Q: Which surface of the target does this nanobody cover?

A: It covers a largely helical patch of odorant-binding protein 18a, from the ananassae subgroup, where acidic and hydrophobic side chains lie together, along with the nearby C-terminal end. All structures and binding effects here are computed predictions rather than measurements.

Q: The target sequence is: MAVPRHSLVCLSFLLSFTICFAAEDCLKVYNLTSKKVESVPPSTPVSEVPHNIKCYSRCIIDEYFGDDDKIDLKRLENRARDDEKVILADCKQKYDDDSSDRCDYAYKIIQCLYLGRVN

The starting nanobody is: QVQLQESGGGLVQAGGSLRLSCAASGTTFSTNAMGWYRQAPGKEREFVATIGFLGNTIYADSVKGRFTISRDNAKNTVYLQMNSLKPEDTAVYYCAVSRVGRDGPYYWGQGTQVTVSS

Modelled complex:
């Protein structure tokens, strides 16, 4: 049985809610396998992450994006605990004015959520 | 390991004020939320307030407008200013640290007693 490594595959490891149900469609769109995505260590600088993997990440969280192509916290209101919502708000505040492309933005948000700094 | 030390609890008359403090030691928590929860006798622990590293806050409806959470990141300390206290606020107050993707907060303090007398 393979144990998940330091990857961002299947956001059930990152969030209290699961969005893995979209993962297979997004993998096909970006010509990826779960093994390839899982091979990227979570702390990898965003500029060093393959662009298609970042776009895969944008794809799997698509339902949380608003009309401005940024995370819309209202779309998470009934899915996240109150303590998770302030973390999401912090990450959004940190990256919303970033001039990154849409895939880089999504990956930065996911990485911000995953790398909660307890060390 | 993160260790959380609460202080500032005590006995206060209704309408009074208290300020709770929670000092965190042991690590950096730049993307964690810190918060306050409370448990009255015979009740389940309930959410009071939470604050992110960049200062975004959420409060329980029952304390909104009366309690203010703040944090000093240089001191790794979170505060809860409790004004207009009511007997219903009587509880043990716990400081906690949260991340996304857990079933709830994963580091907890020992708690500090707040008693609001009529």
């Amino acid at each position: 049985m393979a144990v998940p490594r330091h990857s961002l595959v299947c956001l059930s490891f990152l969030l209290s809610f699961t969005i893995c149900f979209a993962a297979e469609d997004c993998l096909k769109v970006y010509n990826l396998t779960s093994k390839k995505v899982e091979s990227v260590p979570p702390s990898t600088p965003v500029s060093e992450v393959p662009h298609n993997i970042k776009c895969y990440s944008r794809c799997i969280i698509d339902e949380y994006f608003g009309d401005d192509d940024k995370i819309d916290l209202k779309r998470l209101e009934n899915r996240a605990r109150d303590d998770e919502k302030v973390i999401l708000a912090d990450c959004k505040q940190k990256y919303d004015d970033d001039s990154s492309d849409r895939c880089d933005y999504a990956y930065k948000i996911i990485q911000c959520l995953y790398l909660g700094r307890v060390n | 390991q993160v260790q959380l030390q609460e202080s500032g609890g005590g006995l206060v008359q209704a309408g009074g004020s208290l300020r709770l403090s929670c000092a965190a030691s042991g690590t950096t928590f730049s993307t964690n939320a810190m918060g306050w929860y409370r448990q009255a006798p015979g009740k389940e622990r309930e959410f009071v307030a939470t604050i992110g590293f960049l200062g975004n806050t959420i409060y329980a409806d029952s304390v909104k407008g009366r309690f203010t959470i703040s944090r000093d990141n240089a001191k790794n300390t979170v505060y809860l200013q409790m004004n207009s206290l009511k007997p219903e606020d009587t509880a043990v107050y716990y400081c906690a640290v949260s991340r996304v993707g857990r079933d709830g907060p994963y580091y907890w303090g020992q708690g500090t007693q707040v008693t609001v007398s009529s």

How do they meet?

A: Numbering runs sequentially along each chain, without an antibody scheme. The binder's CDR2 lies along target residues Asp82 to Gln93, CDR1 meets target Ile87 and Gly116 to Val118, and CDR3 reaches target Arg81, Asp83, Glu84 and Ile87. Every swap is in the binder, and each mutant is compared with the baseline, the best design so far.

Q: What does Val100Trp in CDR3 do?

A: It gives a predicted gain and becomes the baseline. Valine rests against target Glu84 and Ile87. Tryptophan keeps Glu84 and trades Ile87 for target Leu88, Leu113 and Tyr114, so its broad ring probably covers hydrophobic surface beyond valine's reach.

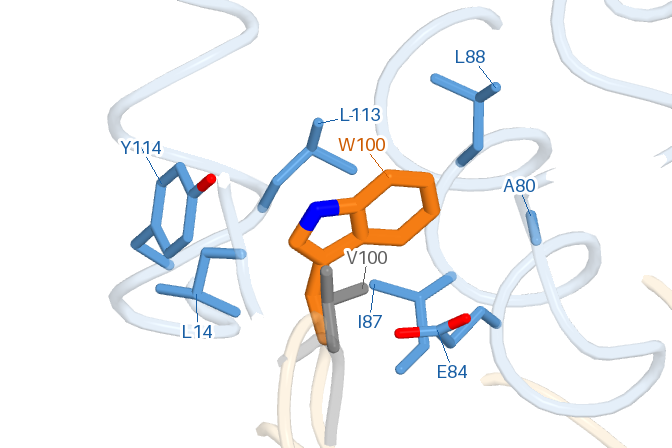
Val100Trp near target Glu84, Leu88 and Leu113, with the old side chain gray, the new one orange and target residues blue. Dashes in these pictures mark polar contacts in a single prediction; only those that persist from model to model count as bonds in the text.

Q: And Thr57Tyr in CDR2?

A: A large loss is predicted. Threonine only grazes target Val86, and tyrosine finds no lasting partner. The binder shifts, its Phe53 and Leu54 lose target Val118, and Leu54 also loses target Gln93. The local contacts do not explain that shift.

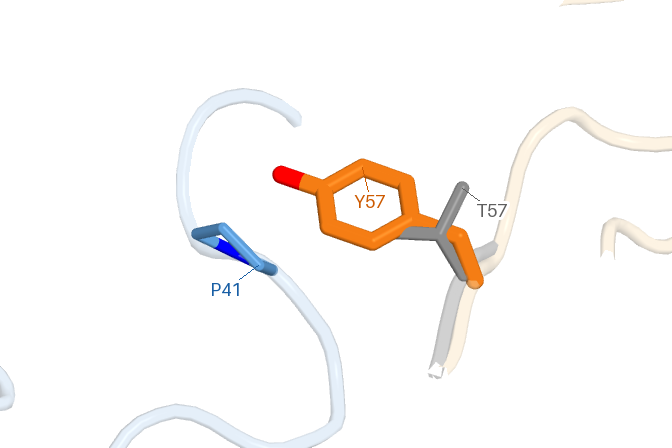
Thr57Tyr near target Pro41, with the old binder overlaid on the new pose.

Q: How does Leu54Asp in CDR2 fare?

A: It brings a large predicted loss. Leucine lies against target Asp90, Gln93 and Val118, and its backbone hydrogen-bonds to Asp90. The mutant cannot be placed reliably, plausibly because aspartate removes hydrophobic contact and puts a negative charge beside Asp90.

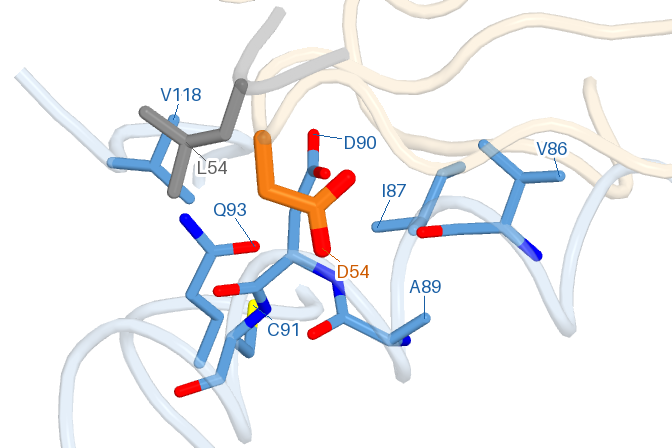
Leu54Asp overlaid on the baseline pose, near target Asp90, Gln93 and Val118.

Q: What about Leu54Ile and Thr57Ser, with Asp103Ser in CDR3?

A: Predicted binding is essentially unchanged, and the baseline stays. Ile54 holds target Asp90 but not Gln93 or Val118, Ser57 still brushes target Val86, and Ser103 drops a faint contact with target Arg81. The binder moves, gaining CDR1 contacts with target Leu115 and Val118 while its Phe53 and Trp100 give up some packing. These changes may cancel out.

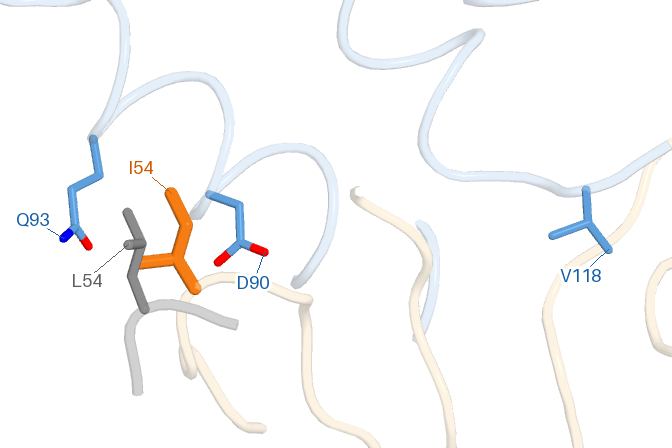
Leu54Ile with target Asp90, Gln93 and Val118.

Q: What happens with Ala33Phe in CDR1?

A: The prediction is a large loss. Alanine sits against target Ile87, while phenylalanine also reaches target Asp90 and Gly116. Touching more residues need not mean fitting better, and the ring may crowd a tight space.

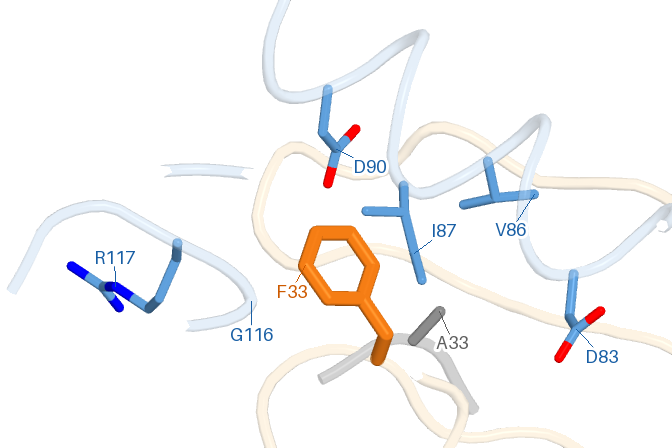
Ala33Phe with target Ile87, Asp90 and Gly116.

Q: And Gly104Glu in CDR3?

A: This mutant shows a large predicted loss, with no dependable binding pose. Glycine hardly meets target Arg81, so the contacts explain little. The loop may need glycine's small size or backbone freedom.

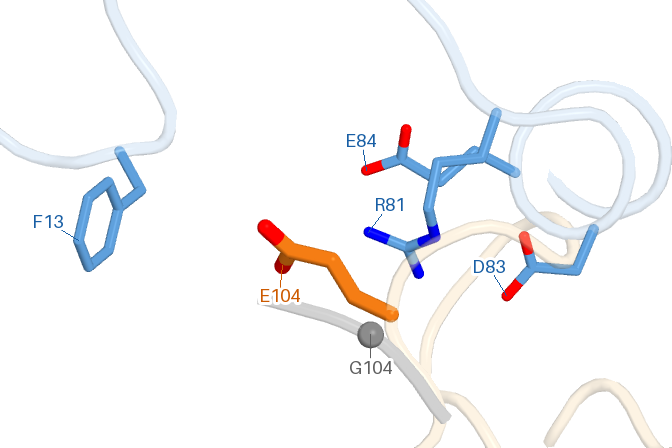
Gly104Glu overlaid on the baseline pose, near target Arg81, Asp83 and Glu84.

Q: What does Asn56Val do in CDR2?

A: It leads to a predicted loss. Asparagine touches target Ala89 and hydrogen-bonds to target Asp90 and Gln93. Valine contacts target Val86 and Ala89, but its side chain cannot form those bonds, and the packing apparently does not compensate.

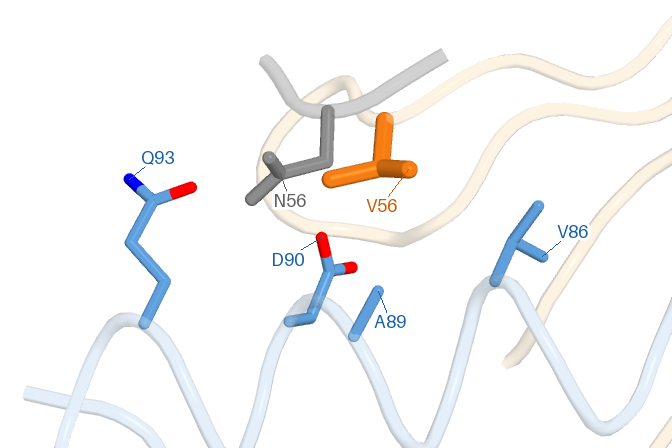
Asn56Val with target Val86, Ala89, Asp90 and Gln93.

Q: Suppose each CDR takes a swap: Asn32Gly, Ile58Glu and Arg102Tyr?

A: Together they cause a large predicted loss and leave the pose uncertain. In the baseline, Asn32 skims target Gly116, Ile58 lies on target Asp82, Lys85 and Val86, and the Arg102 backbone bonds to target Arg81. Glutamate near Asp82 could be repelled, but no swap is isolated.

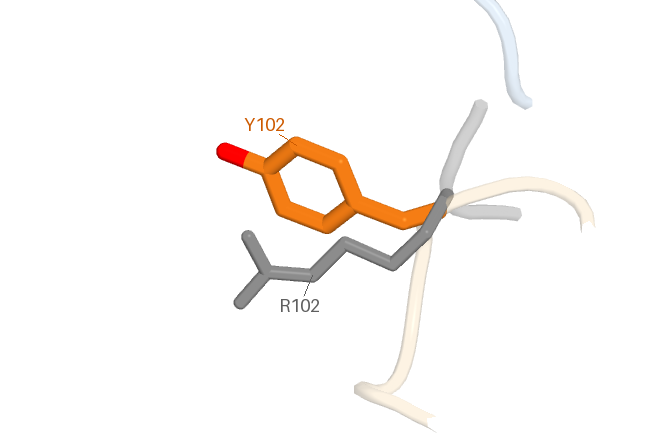
Arg102Tyr overlaid on the baseline pose, with no target residue close enough to draw.

Q: How about Ile51Val, Gly52Ser and Thr57Tyr, all in CDR2?

A: The result is a predicted gain, and all three enter the baseline. Glycine scarcely reaches target Val86 and Asp90, whereas Ser52 packs against the former and hydrogen-bonds to the latter. Positions 51 and 57 still only graze Val86. Elsewhere, binder Asn56 gains Val86, and binder Trp100 gains target Phe13 and a bond to the backbone of target Ser12. The serine hydroxyl is a plausible contributor, though not isolated. Since Thr57Tyr alone is a large predicted loss, its effect seems to depend on its neighbors.

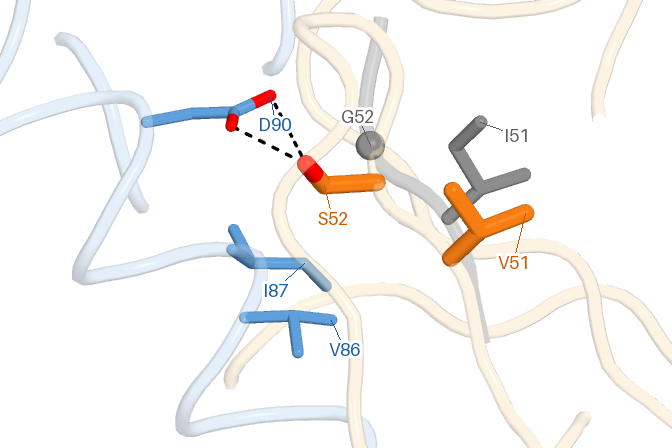
Gly52Ser and Ile51Val with target Val86, Ile87 and Asp90.

Q: What does Leu54His do on this baseline?

A: It produces a large predicted loss. Leucine contacts target Asp90 and Gln93, while the histidine mutant has no trustworthy placement. A flat, polar ring may suit this spot less than a branched aliphatic chain.

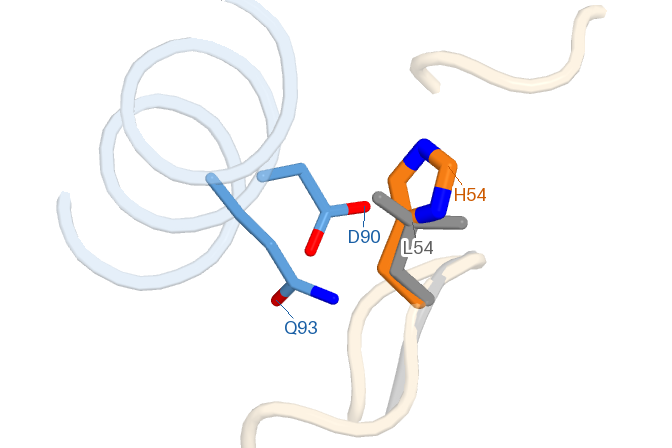
Leu54His overlaid on the baseline pose, near target Asp90 and Gln93.

Q: And Gly104Leu?

A: The predicted loss is large. Glycine has only its marginal contact with target Arg81, and the mutant's pose is unresolved. Acidic and hydrophobic replacements fare alike, which points to size or loop shape more than charge.

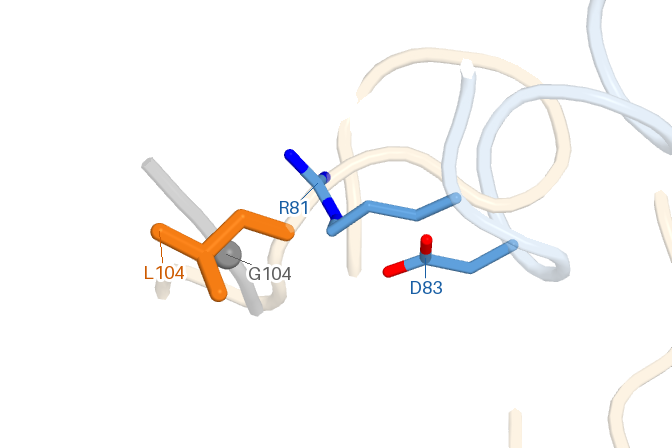
Gly104Leu overlaid on the baseline pose, near target Arg81 and Asp83.

Q: What comes of Phe53Glu in CDR2?

A: A large predicted loss follows. The Phe53 backbone hydrogen-bonds to target Asp90, which glutamate merely brushes. The binder shifts, and its Asn56 and Trp100 lose their newly gained contacts. Repulsion from Asp90 is a reasonable inference.

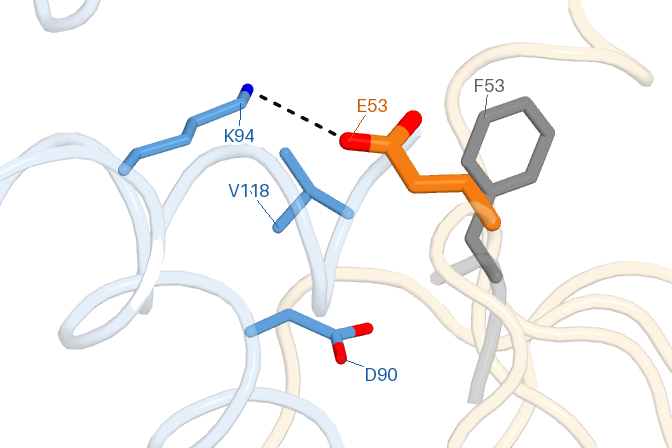
Phe53Glu with target Asp90, Lys94 and Val118.

Q: How does Ala33Arg fare?

A: It registers a large predicted loss. Alanine's contact with target Ile87 gives way to an uncertain pose. Although the target has acidic residues nearby, arginine is probably too bulky here.

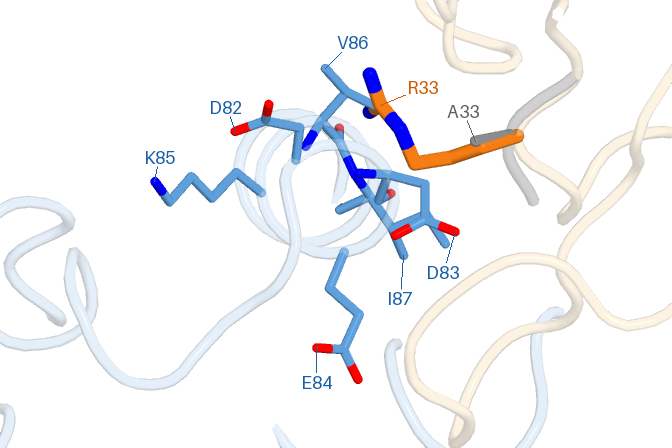
Ala33Arg overlaid on the baseline pose, near target Asp83, Glu84 and Ile87.

Q: What about Leu54Tyr, Asn56Leu and Ile58Val together?

A: That mutant has a large predicted loss and no convincing pose. The original residues span target Asp82 to Gln93. Leucine cannot supply asparagine's bonds to target Asp90 and Gln93, and tyrosine may fit poorly, but the effects cannot be separated.

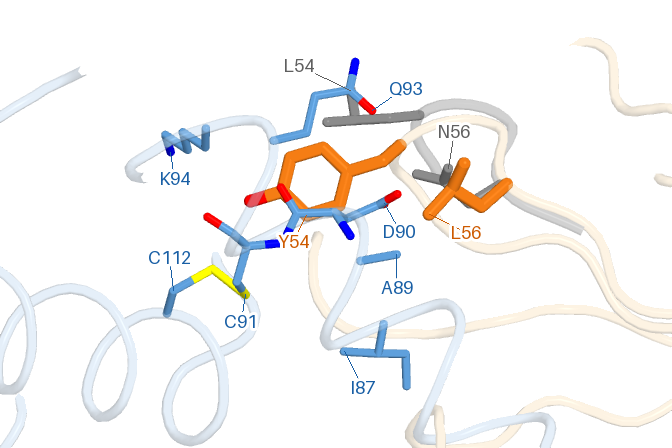
Leu54Tyr and Asn56Leu overlaid on the baseline pose, near target Ala89, Asp90 and Gln93.

Q: And Ala33Ile?

A: This too is a large predicted loss, without a reliable pose. Isoleucine is chemically suited to alanine's partner, target Ile87, so its branched bulk is the likelier problem.

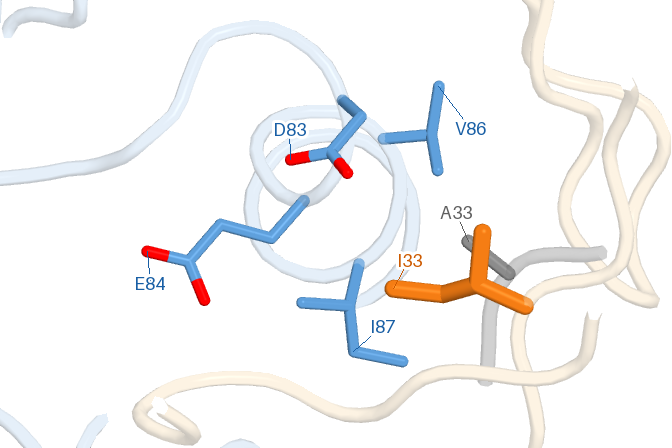
Ala33Ile with target Asp83, Val86 and Ile87.

Q: What does Ala33Met give?

A: It gives a large predicted loss, and the placement is again doubtful. Even a flexible chain cannot stand in for alanine against target Ile87. Aromatic, charged, branched and flexible replacements all suggest limited room.

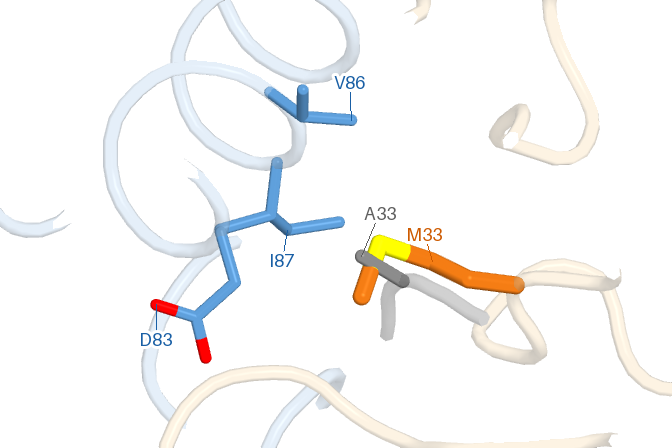
Ala33Met with target Asp83, Val86 and Ile87.

Q: How about Phe29Val and Thr31Asn in CDR1, with Trp100Val?

A: The combination yields a large predicted loss. Position 29 lets go of target Gly116, while position 31 exchanges faint contacts for packing and a backbone bond with target Val118. Val100 meets target Leu15 and Ile87 in place of tryptophan's Ser12, Phe13, Glu84, Leu88 and Leu113. The binder moves, gaining framework contacts with target Asp83 but losing some CDR2 packing. Removing tryptophan probably contributes, given its earlier predicted gain alone.

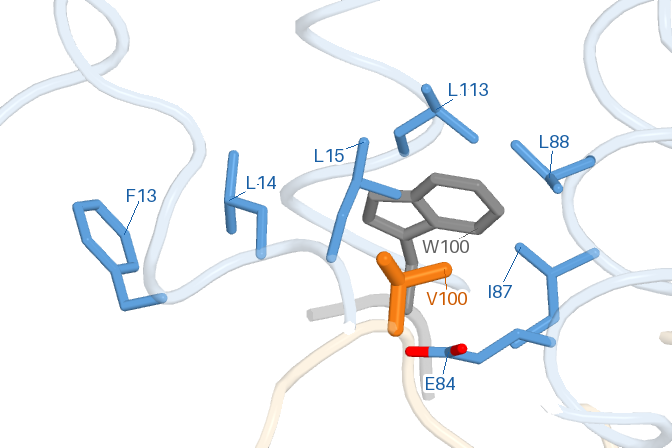
Trp100Val with target Phe13, Leu15, Ile87, Leu88 and Leu113.

Q: And Tyr106Asp in CDR3?

A: A predicted gain makes this mutant the baseline. Neither side chain keeps contact with the target, so the effect seems indirect. Binder Tyr37, in the framework, gains a hydrogen bond to target Asp83, and binder Arg102 gains one to the backbone of target Arg117, while binder Asn56 loses target Val86. CDR3 may settle differently.

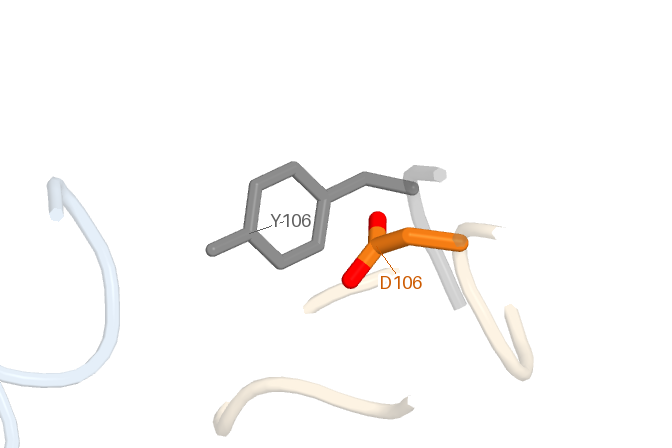
Tyr106Asp, with no target residue close enough to draw.

Q: Which design is best overall?

A: The one carrying Ile51Val, Gly52Ser, Thr57Tyr, Val100Trp and Tyr106Asp, with a large predicted gain over the start and a confidently modelled interface. Its sequence is: QVQLQESGGGLVQAGGSLRLSCAASGTTFSTNAMGWYRQAPGKEREFVATVSFLGNYIYADSVKGRFTISRDNAKNTVYLQMNSLKPEDTAVYYCAVSRWGRDGPDYWGQGTQVTVSS

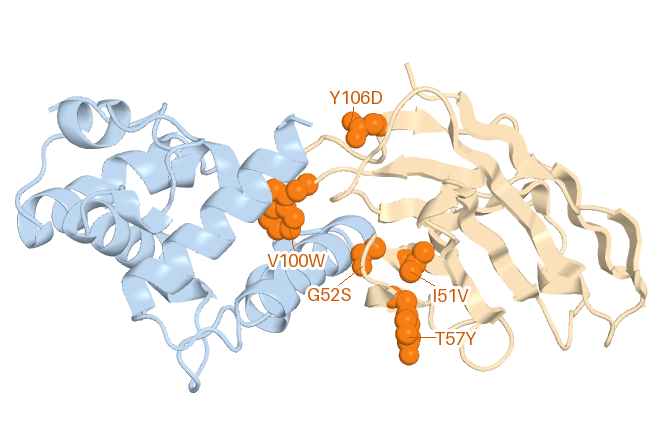
The whole final complex, with the target pale blue, the binder pale orange and side chains that differ from the start as orange spheres.

Q: What does this target want from a binder?

A: The predictions favor tryptophan at binder position 100, against target Phe13, Leu88 and Leu113. They also favor hydrogen bonds around target Asp90, supplied by binder Ser52, Asn56 and the backbones of Phe53 and Leu54. Position 54 suits a branched aliphatic side chain, with isoleucine tolerated in one combination. Binder Thr50 and Ile58 cover target Val86, and binder Tyr37 and Ser98 offer hydroxyls to target Asp83. Away from direct contact, aspartate is preferred to tyrosine at binder position 106.

In the binder, the predictions argue against enlarging Ala33 or Gly104, making Asn56 hydrophobic, putting a ring at position 54, or placing an acidic side chain at 53 or 54, beside the target's Asp90.